Side-chain recognition between an antibody Fv and a bacterial DUF4242 protein

The starting design was an antibody Fv, a pair of heavy-chain and light-chain variable domains, set against a helix and the neighbouring loops of a bacterial DUF4242 domain-containing protein. All structures and outcomes described here were computed predictions, and none was tested in the laboratory.

Target sequence: MPKYLGVYTTACLTRKQLENLVKQLLTDEGEVRCEKAYASTVAGQLVCLFSSPSKEAMDDYQKRHGLVPEHFWRIDLETHDGELVAV

Starting design: VH: EVQLVQSGAEVKKPGESLKISCKGSGYTFAGYYLGWVRQMPGKGLEWMGDIYPSDSDITYSEKFKVQVTISADKSISTAYLQWSSLKASDTAMYYCARGGIFGLVPVIPGLQYWGQGTLVTVSS VL: DIVMTQTPLSLSVTPGQPASISCRSSQSLVLPGGYNRLHWYLQKPGQSPQLLIYKASDRASGVPDRFSGSGSGTDFTLKISRVEAEDVGVYYCSQDLEDPTTFGQGTKVEIK

Folding the sequences together gives this model.
Amino acid sequence: MPKYLGVYTTACLTRKQLENLVKQLLTDEGEVRCEKAYASTVAGQLVCLFSSPSKEAMDDYQKRHGLVPEHFWRIDLETHDGELVAV
Amino acid sequence: EVQLVQSGAEVKKPGESLKISCKGSGYTFAGYYLGWVRQMPGKGLEWMGDIYPSDSDITYSEKFKVQVTISADKSISTAYLQWSSLKASDTAMYYCARGGIFGLVPVIPGLQYWGQGTLVTVSS
Amino acid sequence: DIVMTQTPLSLSVTPGQPASISCRSSQSLVLPGGYNRLHWYLQKPGQSPQLLIYKASDRASGVPDRFSGSGSGTDFTLKISRVEAEDVGVYYCSQDLEDPTTFGQGTKVEIK
Repeated sequence: MPKYLGVYTTACLTRKQLENLVKQLLTDEGEVRCEKAYASTVAGQLVCLFSSPSKEAMDDYQKRHGLVPEHFWRIDLETHDGELVAV
Repeated sequence: EVQLVQSGAEVKKPGESLKISCKGSGYTFAGYYLGWVRQMPGKGLEWMGDIYPSDSDITYSEKFKVQVTISADKSISTAYLQWSSLKASDTAMYYCARGGIFGLVPVIPGLQYWGQGTLVTVSS
Repeated sequence: DIVMTQTPLSLSVTPGQPASISCRSSQSLVLPGGYNRLHWYLQKPGQSPQLLIYKASDRASGVPDRFSGSGSGTDFTLKISRVEAEDVGVYYCSQDLEDPTTFGQGTKVEIK
């Protein structure tokens, strides 16, 4: 399953709003899964790792959740047992 | 355009139950907080609580948390405020108002849209 | 709970004169990104409240530029440069940084 990484600015959200947005992302029942989310409240940034069958599915997911990425990348390499390997 | 339309005025007796409604249209109902605000006759505004309809995450002001029940039915874009047993001191105007969110789409924060209000009168 | 304190509670203004309303919070309303979760509402006689100023200083749509908000942290001010008859009503400041959302007591503005 292809992986994608999205970086989002969340500086305008309260803590409660951020928590509910992330819960919404994690509980989506569609074909896209949010595998991990990392937030810095000090920096006002959210980083999400997604598993998705396609870029089109990611576009639909981002529209459905009102996500506006600062950066958005297909991830093709990750570390495994001390090496950088194909996803 | 965003609209919040509330149910009509109510005249009730102490001890009776009541459920008032707020129907939202023109926006993604499930993706925004919907709050309830009380205004007693001649008094200021008091936030009672809100709901995030997407997952039914409800927050109550401590003052109201055992006095009312907040709920929503997102299939019909409607939020509710409910009393199991009204008191004369519940006589007030009740507003619903839309708060923030829908992800990271630029939105004006605060209570941007307000219902017309539901006057509840409780007297013997 | 964050306490919002408004002064004055009542203001009688000659048309065309300035008005100023103070709002103080019991704790800072600033988010880490520098945004103040402080808003002003106007309730005209017989109407629902309406959002007037958001994030301390940004005017809501359709709000005349004679209204301005300022301040940060715990001390905020709403100014009306020249009060008009349509500006009568009760002005509330409010915070939505933390639950419960709280309002100031309100400032009634009248024309004399």

Residues are numbered sequentially along each chain, not by an antibody scheme. On the target helix, K16 formed salt bridges with heavy-chain D50 and light-chain D99, and a hydrogen bond with heavy-chain T59. Heavy-chain Y33 lay against target K16 and Q17 and, like heavy-chain D57, hydrogen-bonded to target N20. Farther along, heavy-chain Y52 rested on target N20 and bonded to Q24, while heavy-chain D55 paired with target K23.

In the CDR-H3 loop, heavy-chain I101 met target Q17 and L21, heavy-chain L104 sat among target Y8, T10, L13 and L21, and heavy-chain F102 and V105 lay against target G66. Light-chain P32, Y35 and R37 covered target loop residues V42, A11, C12 and T14.

The mutant carrying heavy-chain L104P ranked worse than the start, which remained the running best. Besides nestling among target Y8, T10, L13 and L21, the leucine had made a main-chain hydrogen bond with target G66. The mutant could not be placed reliably on the target. Proline is shorter, restricts the backbone and has no amide hydrogen, so it may have disturbed both the packing and the backbone pairing.

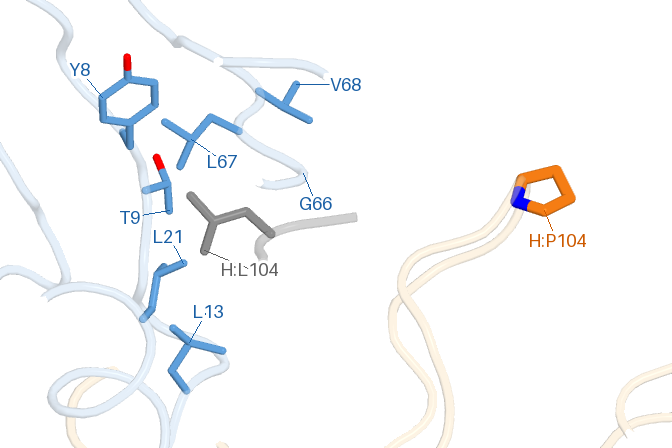
Heavy-chain L104P is overlaid on the earlier pose near target Y8, L13, L21 and G66, with the old side chain gray, the new one orange and target residues blue. Here and below, any dashes link polar atoms that lie close in one sampled model; only those that persist from model to model count as bonds in the text.

Heavy-chain D55N, in CDR-H2, was predicted to boost binding and became the running best. The aspartate's salt bridge with target K23 gave way to a hydrogen bond from asparagine to target N20, and neighbouring heavy-chain S54 gained a hydrogen bond to target Q24. A surface ion pair often contributes little because water competes for both charges, so neutral bonds along the helix plausibly offered more.

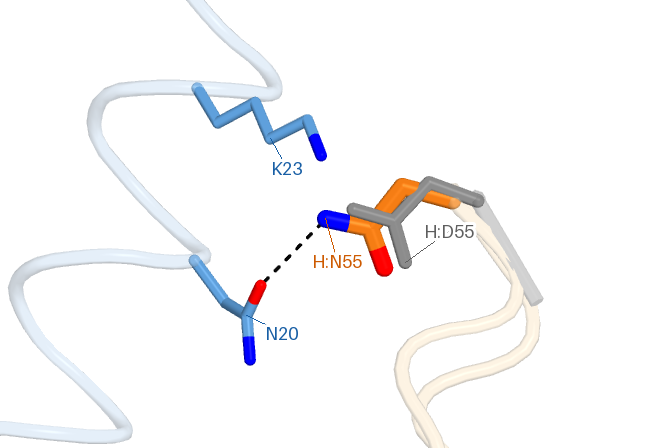
Heavy-chain D55N is shown with target N20 and K23.

Together, the CDR-H3 changes heavy-chain I101T and P109G were predicted to be severely damaging, and both were dropped. The isoleucine had leaned on target Q17, whereas the proline had no lasting target contact. No dependable binding geometry emerged for the mutant. Lost nonpolar surface or a more flexible loop could have been responsible, but the two effects could not be separated.

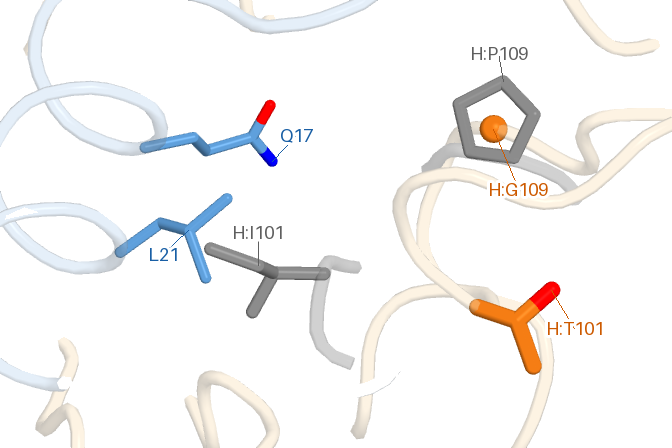
Heavy-chain I101T and P109G are overlaid on the earlier pose, with target Q17 and L21.

A mutant combining heavy-chain F102Y with light-chain R37K ranked far worse than the running best. The phenylalanine had rested on target G66, and the arginine, in CDR-L1, had hydrogen-bonded to the backbone of target C12. The placement of the mutant was uncertain. Although both changes were conservative, an added hydroxyl needs a partner, and lysine lacks arginine's reach and flat array of donors. Either could have mattered.

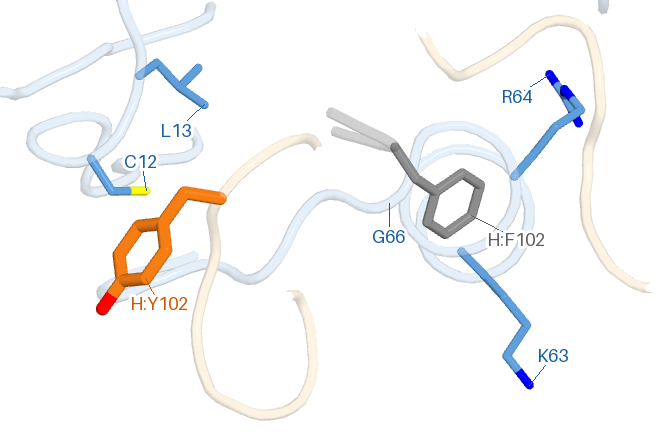
Heavy-chain F102Y is overlaid on the earlier pose, with target C12, L13, K63, R64 and G66.

Light-chain R37N, made alone, was expected to hurt greatly and was also set aside. With no trustworthy model of this complex, the asparagine's contacts were unknown. Its short, neutral side chain probably could not reproduce the arginine's bond to the target C12 backbone. This mutant showed that the position was sensitive on its own, without settling how much the earlier lysine had cost.

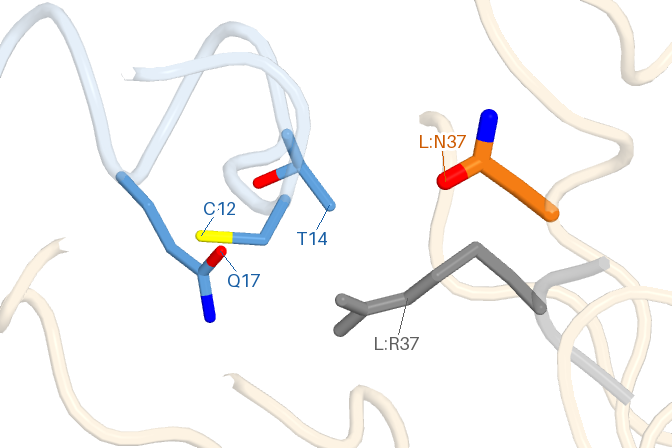
Light-chain R37N is shown with target C12, T14 and Q17.

In CDR-L3, light-chain D99V was predicted to diminish binding, so the aspartate stayed. It had both lain against target K16 and formed a salt bridge with it, whereas valine only grazed the lysine. Unlike target K23, this lysine appeared to need its acidic partner.

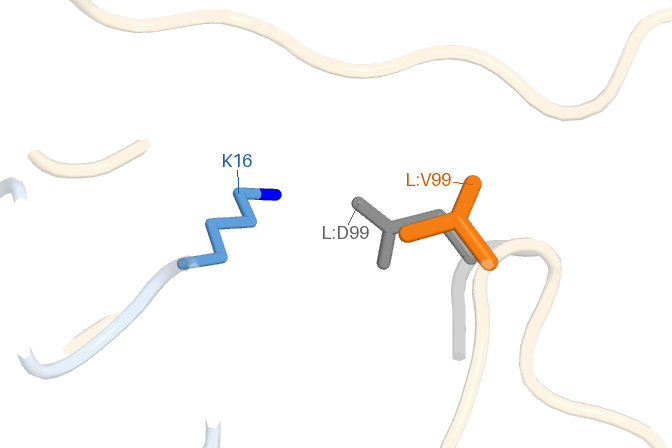
Light-chain D99V is shown beside target K16.

The heavy-chain I101V mutant ranked worse and was not kept. Valine still met target Q17, as isoleucine had, but light-chain L31 lost its contact with target C12. Removing a single carbon may therefore have altered how the two chains sat on the target, even though the local contact survived.

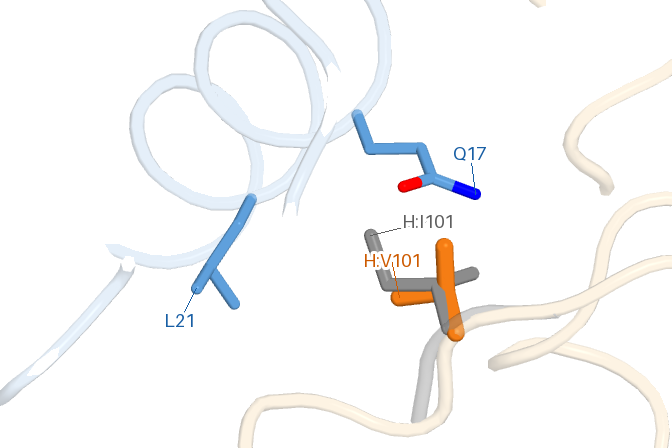
Heavy-chain I101V is shown with target Q17 and L21.

Heavy-chain S54Y was predicted to be advantageous and joined D55N in the running best. The serine's hydrogen bond to target Q24 was replaced by packing of the tyrosine against the same residue. An aromatic ring can cover much of a glutamine side chain, and that broader contact probably outweighed the bond from a small hydroxyl.

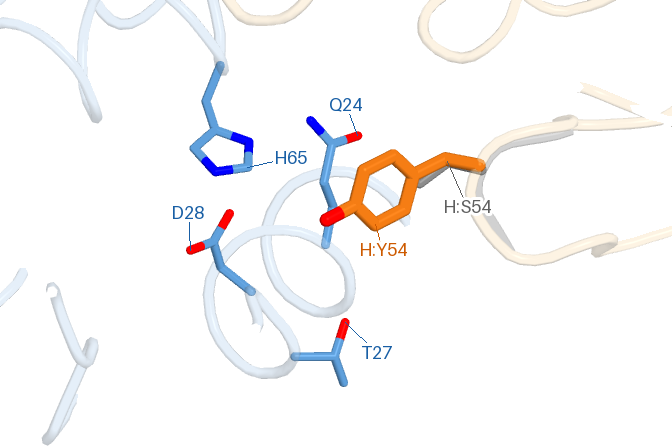
Heavy-chain S54Y is shown with target Q24, T27, D28 and H65.

Against this new running best, heavy-chain D50Q was expected to hurt, and it was discarded. The salt bridge to target K16 disappeared, and glutamine found no stable partner on the target. Heavy-chain Y33 also lost its hold on that lysine, and heavy-chain V105 its backbone bond to target G66. Heavy-chain D57 took up a salt bridge with the lysine and light-chain P32 met target T41 and V42, but these gains apparently did not replace a well-positioned charge.

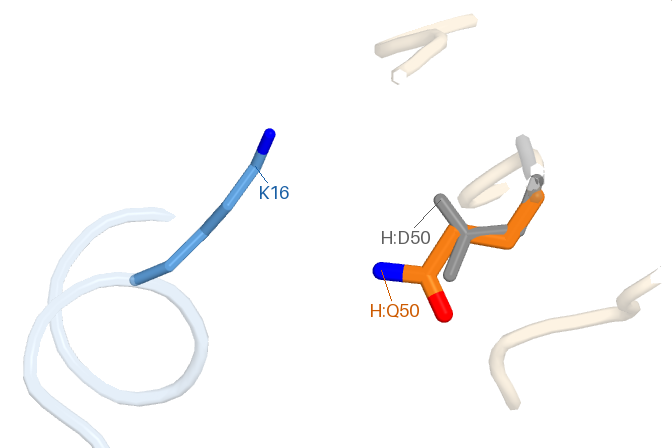
Heavy-chain D50Q is shown beside target K16.

Predicted binding diminished with heavy-chain F102S, and the phenylalanine was retained. Its ring had lain against target G66, which serine scarcely reached. Glycine leaves the backbone open to a flat ring, and losing that cover likely cost more than a new contact between heavy-chain I101 and target L21 returned.

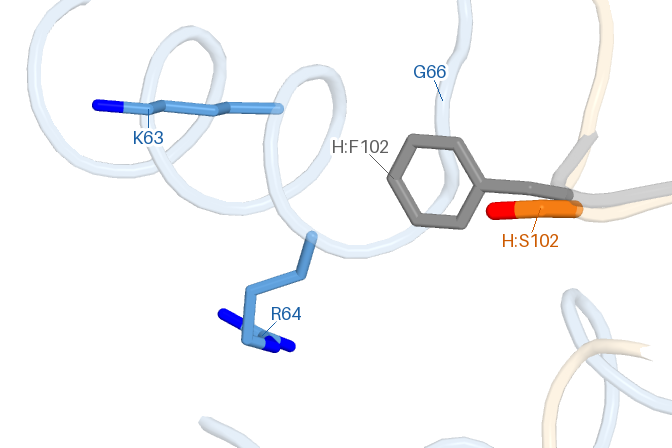
Heavy-chain F102S is shown with target K63, R64 and G66.

Heavy-chain I101F paired with light-chain L97A ranked worse, and neither was carried forward. Phenylalanine kept the contact with target Q17 and added L13 and L21, but heavy-chain L104 lost target L67. In CDR-L3, alanine gave up the leucine's faint contact with target T14. The larger ring may have crowded its neighbour, although neither change could be blamed alone.

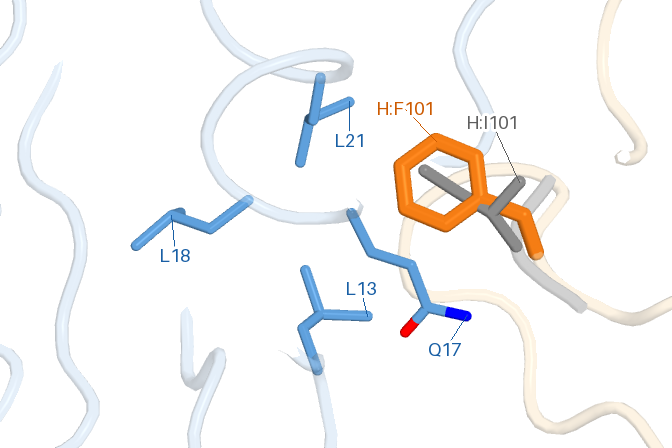
Heavy-chain I101F is shown with target L13, Q17, L18 and L21.

The double change heavy-chain Y52S and V105L was predicted to diminish binding sharply and was rejected. The tyrosine had spanned target N20 and Q24, while the valine had touched target G66 and paired with its backbone. No reliable arrangement was found for the mutant. Serine was probably too small to span the helical turn, and leucine might have upset the backbone pairing, but their shares remained unknown.

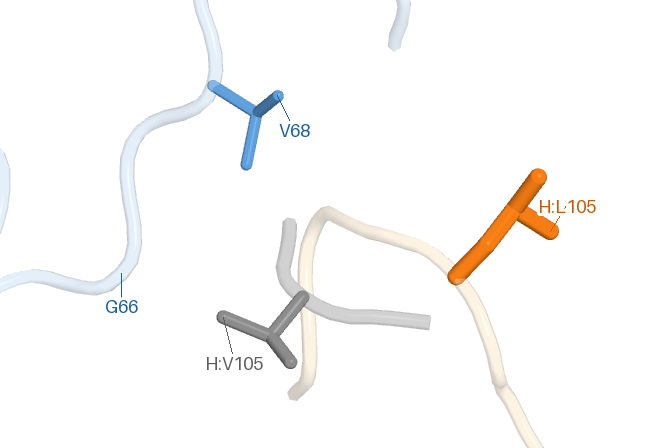
Heavy-chain V105L is overlaid on the earlier pose near target G66 and V68.

Heavy-chain D50P ranked far worse, leaving the running best unchanged. Like glutamine, proline removed the charge that had paired with target K16, but this time the complex could not be modelled with confidence. Proline may additionally have distorted the backbone at the base of CDR-H2.

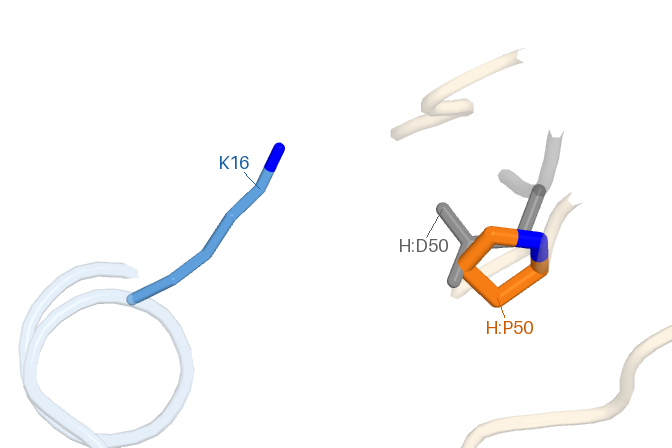
Heavy-chain D50P is shown beside target K16.

Heavy-chain Y52H was predicted to be highly damaging and was not adopted. Histidine nevertheless preserved both the packing on target N20 and the hydrogen bond to Q24. Heavy-chain I101 lost target Q17, while heavy-chain Y33, N55 and F102 gained packing on target N20, K23 and H65, respectively. These contacts did not explain so large a decline.

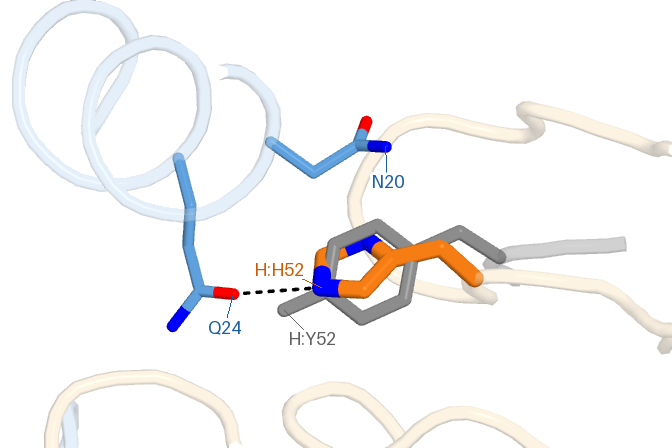
Heavy-chain Y52H is shown with target N20 and Q24.

In CDR-H1, heavy-chain Y33S was expected to hurt badly, so tyrosine remained. It had lain across target K16 and Q17 and hydrogen-bonded to both the K16 backbone and N20. Serine sustained none of this, and the only gain was heavy-chain N55 touching target K23. The site seemed to require a ring for packing together with a hydroxyl held far enough out to reach the helix.

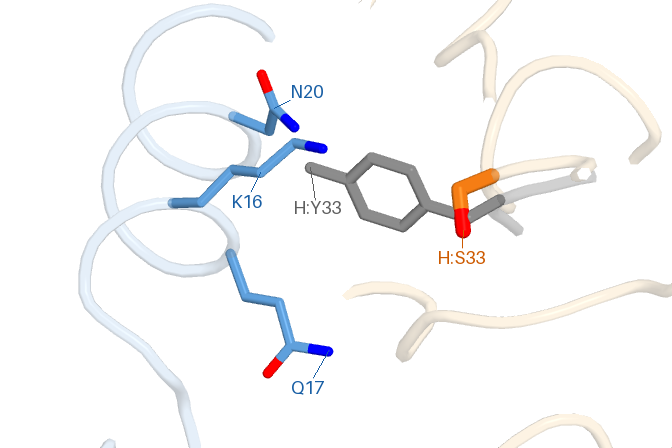
Heavy-chain Y33S is shown with target K16, Q17 and N20.

With heavy-chain L104Y the design ranked worse, and leucine was kept. Tyrosine retained the backbone bond to target G66 but lay along G66, L67 and V68, leaving target Y8, T10, L13 and L21. Heavy-chain V105 lost its bond and packing with target G66, although heavy-chain F102 and light-chain P32 gained contacts. Taken with the proline mutant, this suggested a recess suited to the size and shape of leucine.

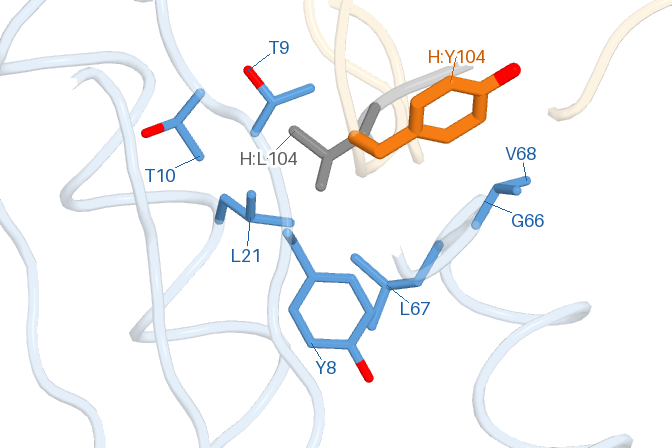
Heavy-chain L104Y is shown with target Y8, T10, L21, G66, L67 and V68.

Heavy-chain G99D together with light-chain L97H was expected to help, and the pair entered the running best. Neither glycine nor aspartate at this CDR-H3 position held a contact with the target, and histidine, like leucine, only brushed target T14. The differences lay elsewhere: heavy-chain I101 moved from target Q17 to L13, heavy-chain F102 gained target H65, and heavy-chain V107 gained target C12. An indirect reshaping of CDR-H3 was a plausible cause, but neither change could take the credit alone.

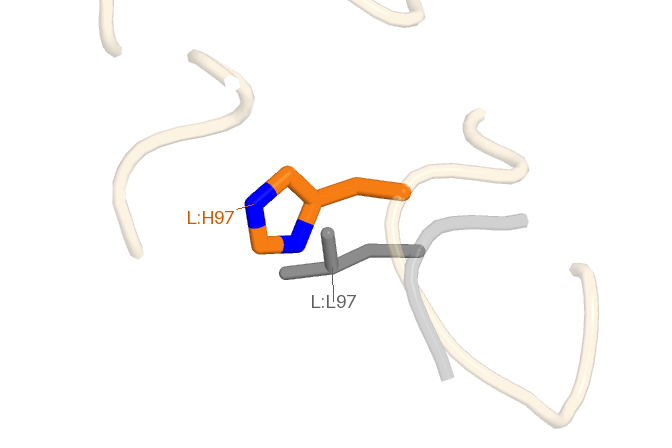
Light-chain L97H is shown with no target residue near enough to be drawn.

Heavy-chain D57L, in CDR-H2, was predicted to be damaging and was left out. Leucine still rested on target N20 but could not make the aspartate's hydrogen bond to it. Heavy-chain Y52 gained packing on target Q24, which apparently did not make up for depriving the asparagine of a polar partner.

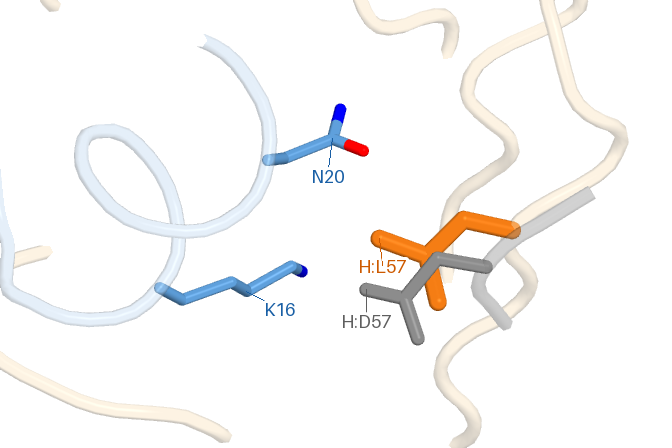
Heavy-chain D57L is shown with target K16 and N20.

The best design overall thus carried heavy-chain S54Y, D55N and G99D with light-chain L97H. It ranked far better than the start, and its interface was predicted with confidence.

Final design: VH: EVQLVQSGAEVKKPGESLKISCKGSGYTFAGYYLGWVRQMPGKGLEWMGDIYPYNSDITYSEKFKVQVTISADKSISTAYLQWSSLKASDTAMYYCARDGIFGLVPVIPGLQYWGQGTLVTVSS VL: DIVMTQTPLSLSVTPGQPASISCRSSQSLVLPGGYNRLHWYLQKPGQSPQLLIYKASDRASGVPDRFSGSGSGTDFTLKISRVEAEDVGVYYCSQDHEDPTTFGQGTKVEIK

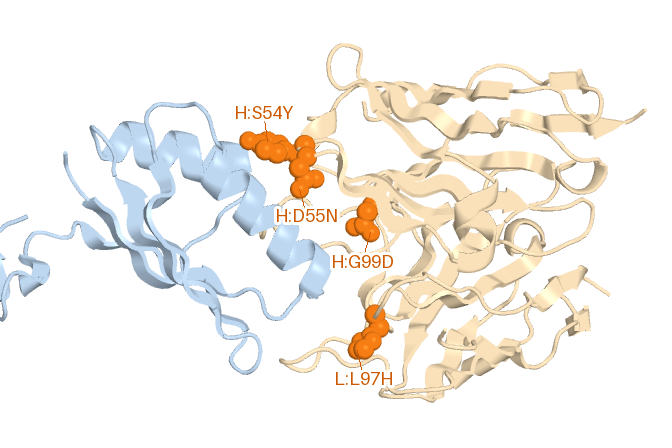
The whole final complex is shown with the target pale blue, the binder pale orange and the side chains that differ from the start as orange spheres.

Along the target helix, the predictions favored acidic residues at heavy-chain 50 and light-chain 99 to pair with target K16, and tyrosines at heavy-chain 33, 52 and 54 to cover the stretch from K16 to Q24. Target N20 was best served by hydrogen-bonding partners, including asparagine at heavy-chain 55 and aspartate at 57, whereas the salt bridge to target K23 was dispensable. Beside the helix, they favored closely fitted nonpolar residues: isoleucine at heavy-chain 101, phenylalanine at 102 and leucine at 104, with the backbone at 104 and 105 bonded to target G66. Arginine was preferred at light-chain 37, where it reached the target C12 backbone and, in the final design, Q17.

The predictions argued against neutralizing the salt-bridge partners of target K16, shrinking the contacting aromatic residues or the arginine, putting proline at heavy-chain 50 or 104, and exchanging a hydrogen-bonding partner of target N20 for a nonpolar one. Added bulk was favored over target Q24 but not at heavy-chain 104, where fit appeared to matter more than size.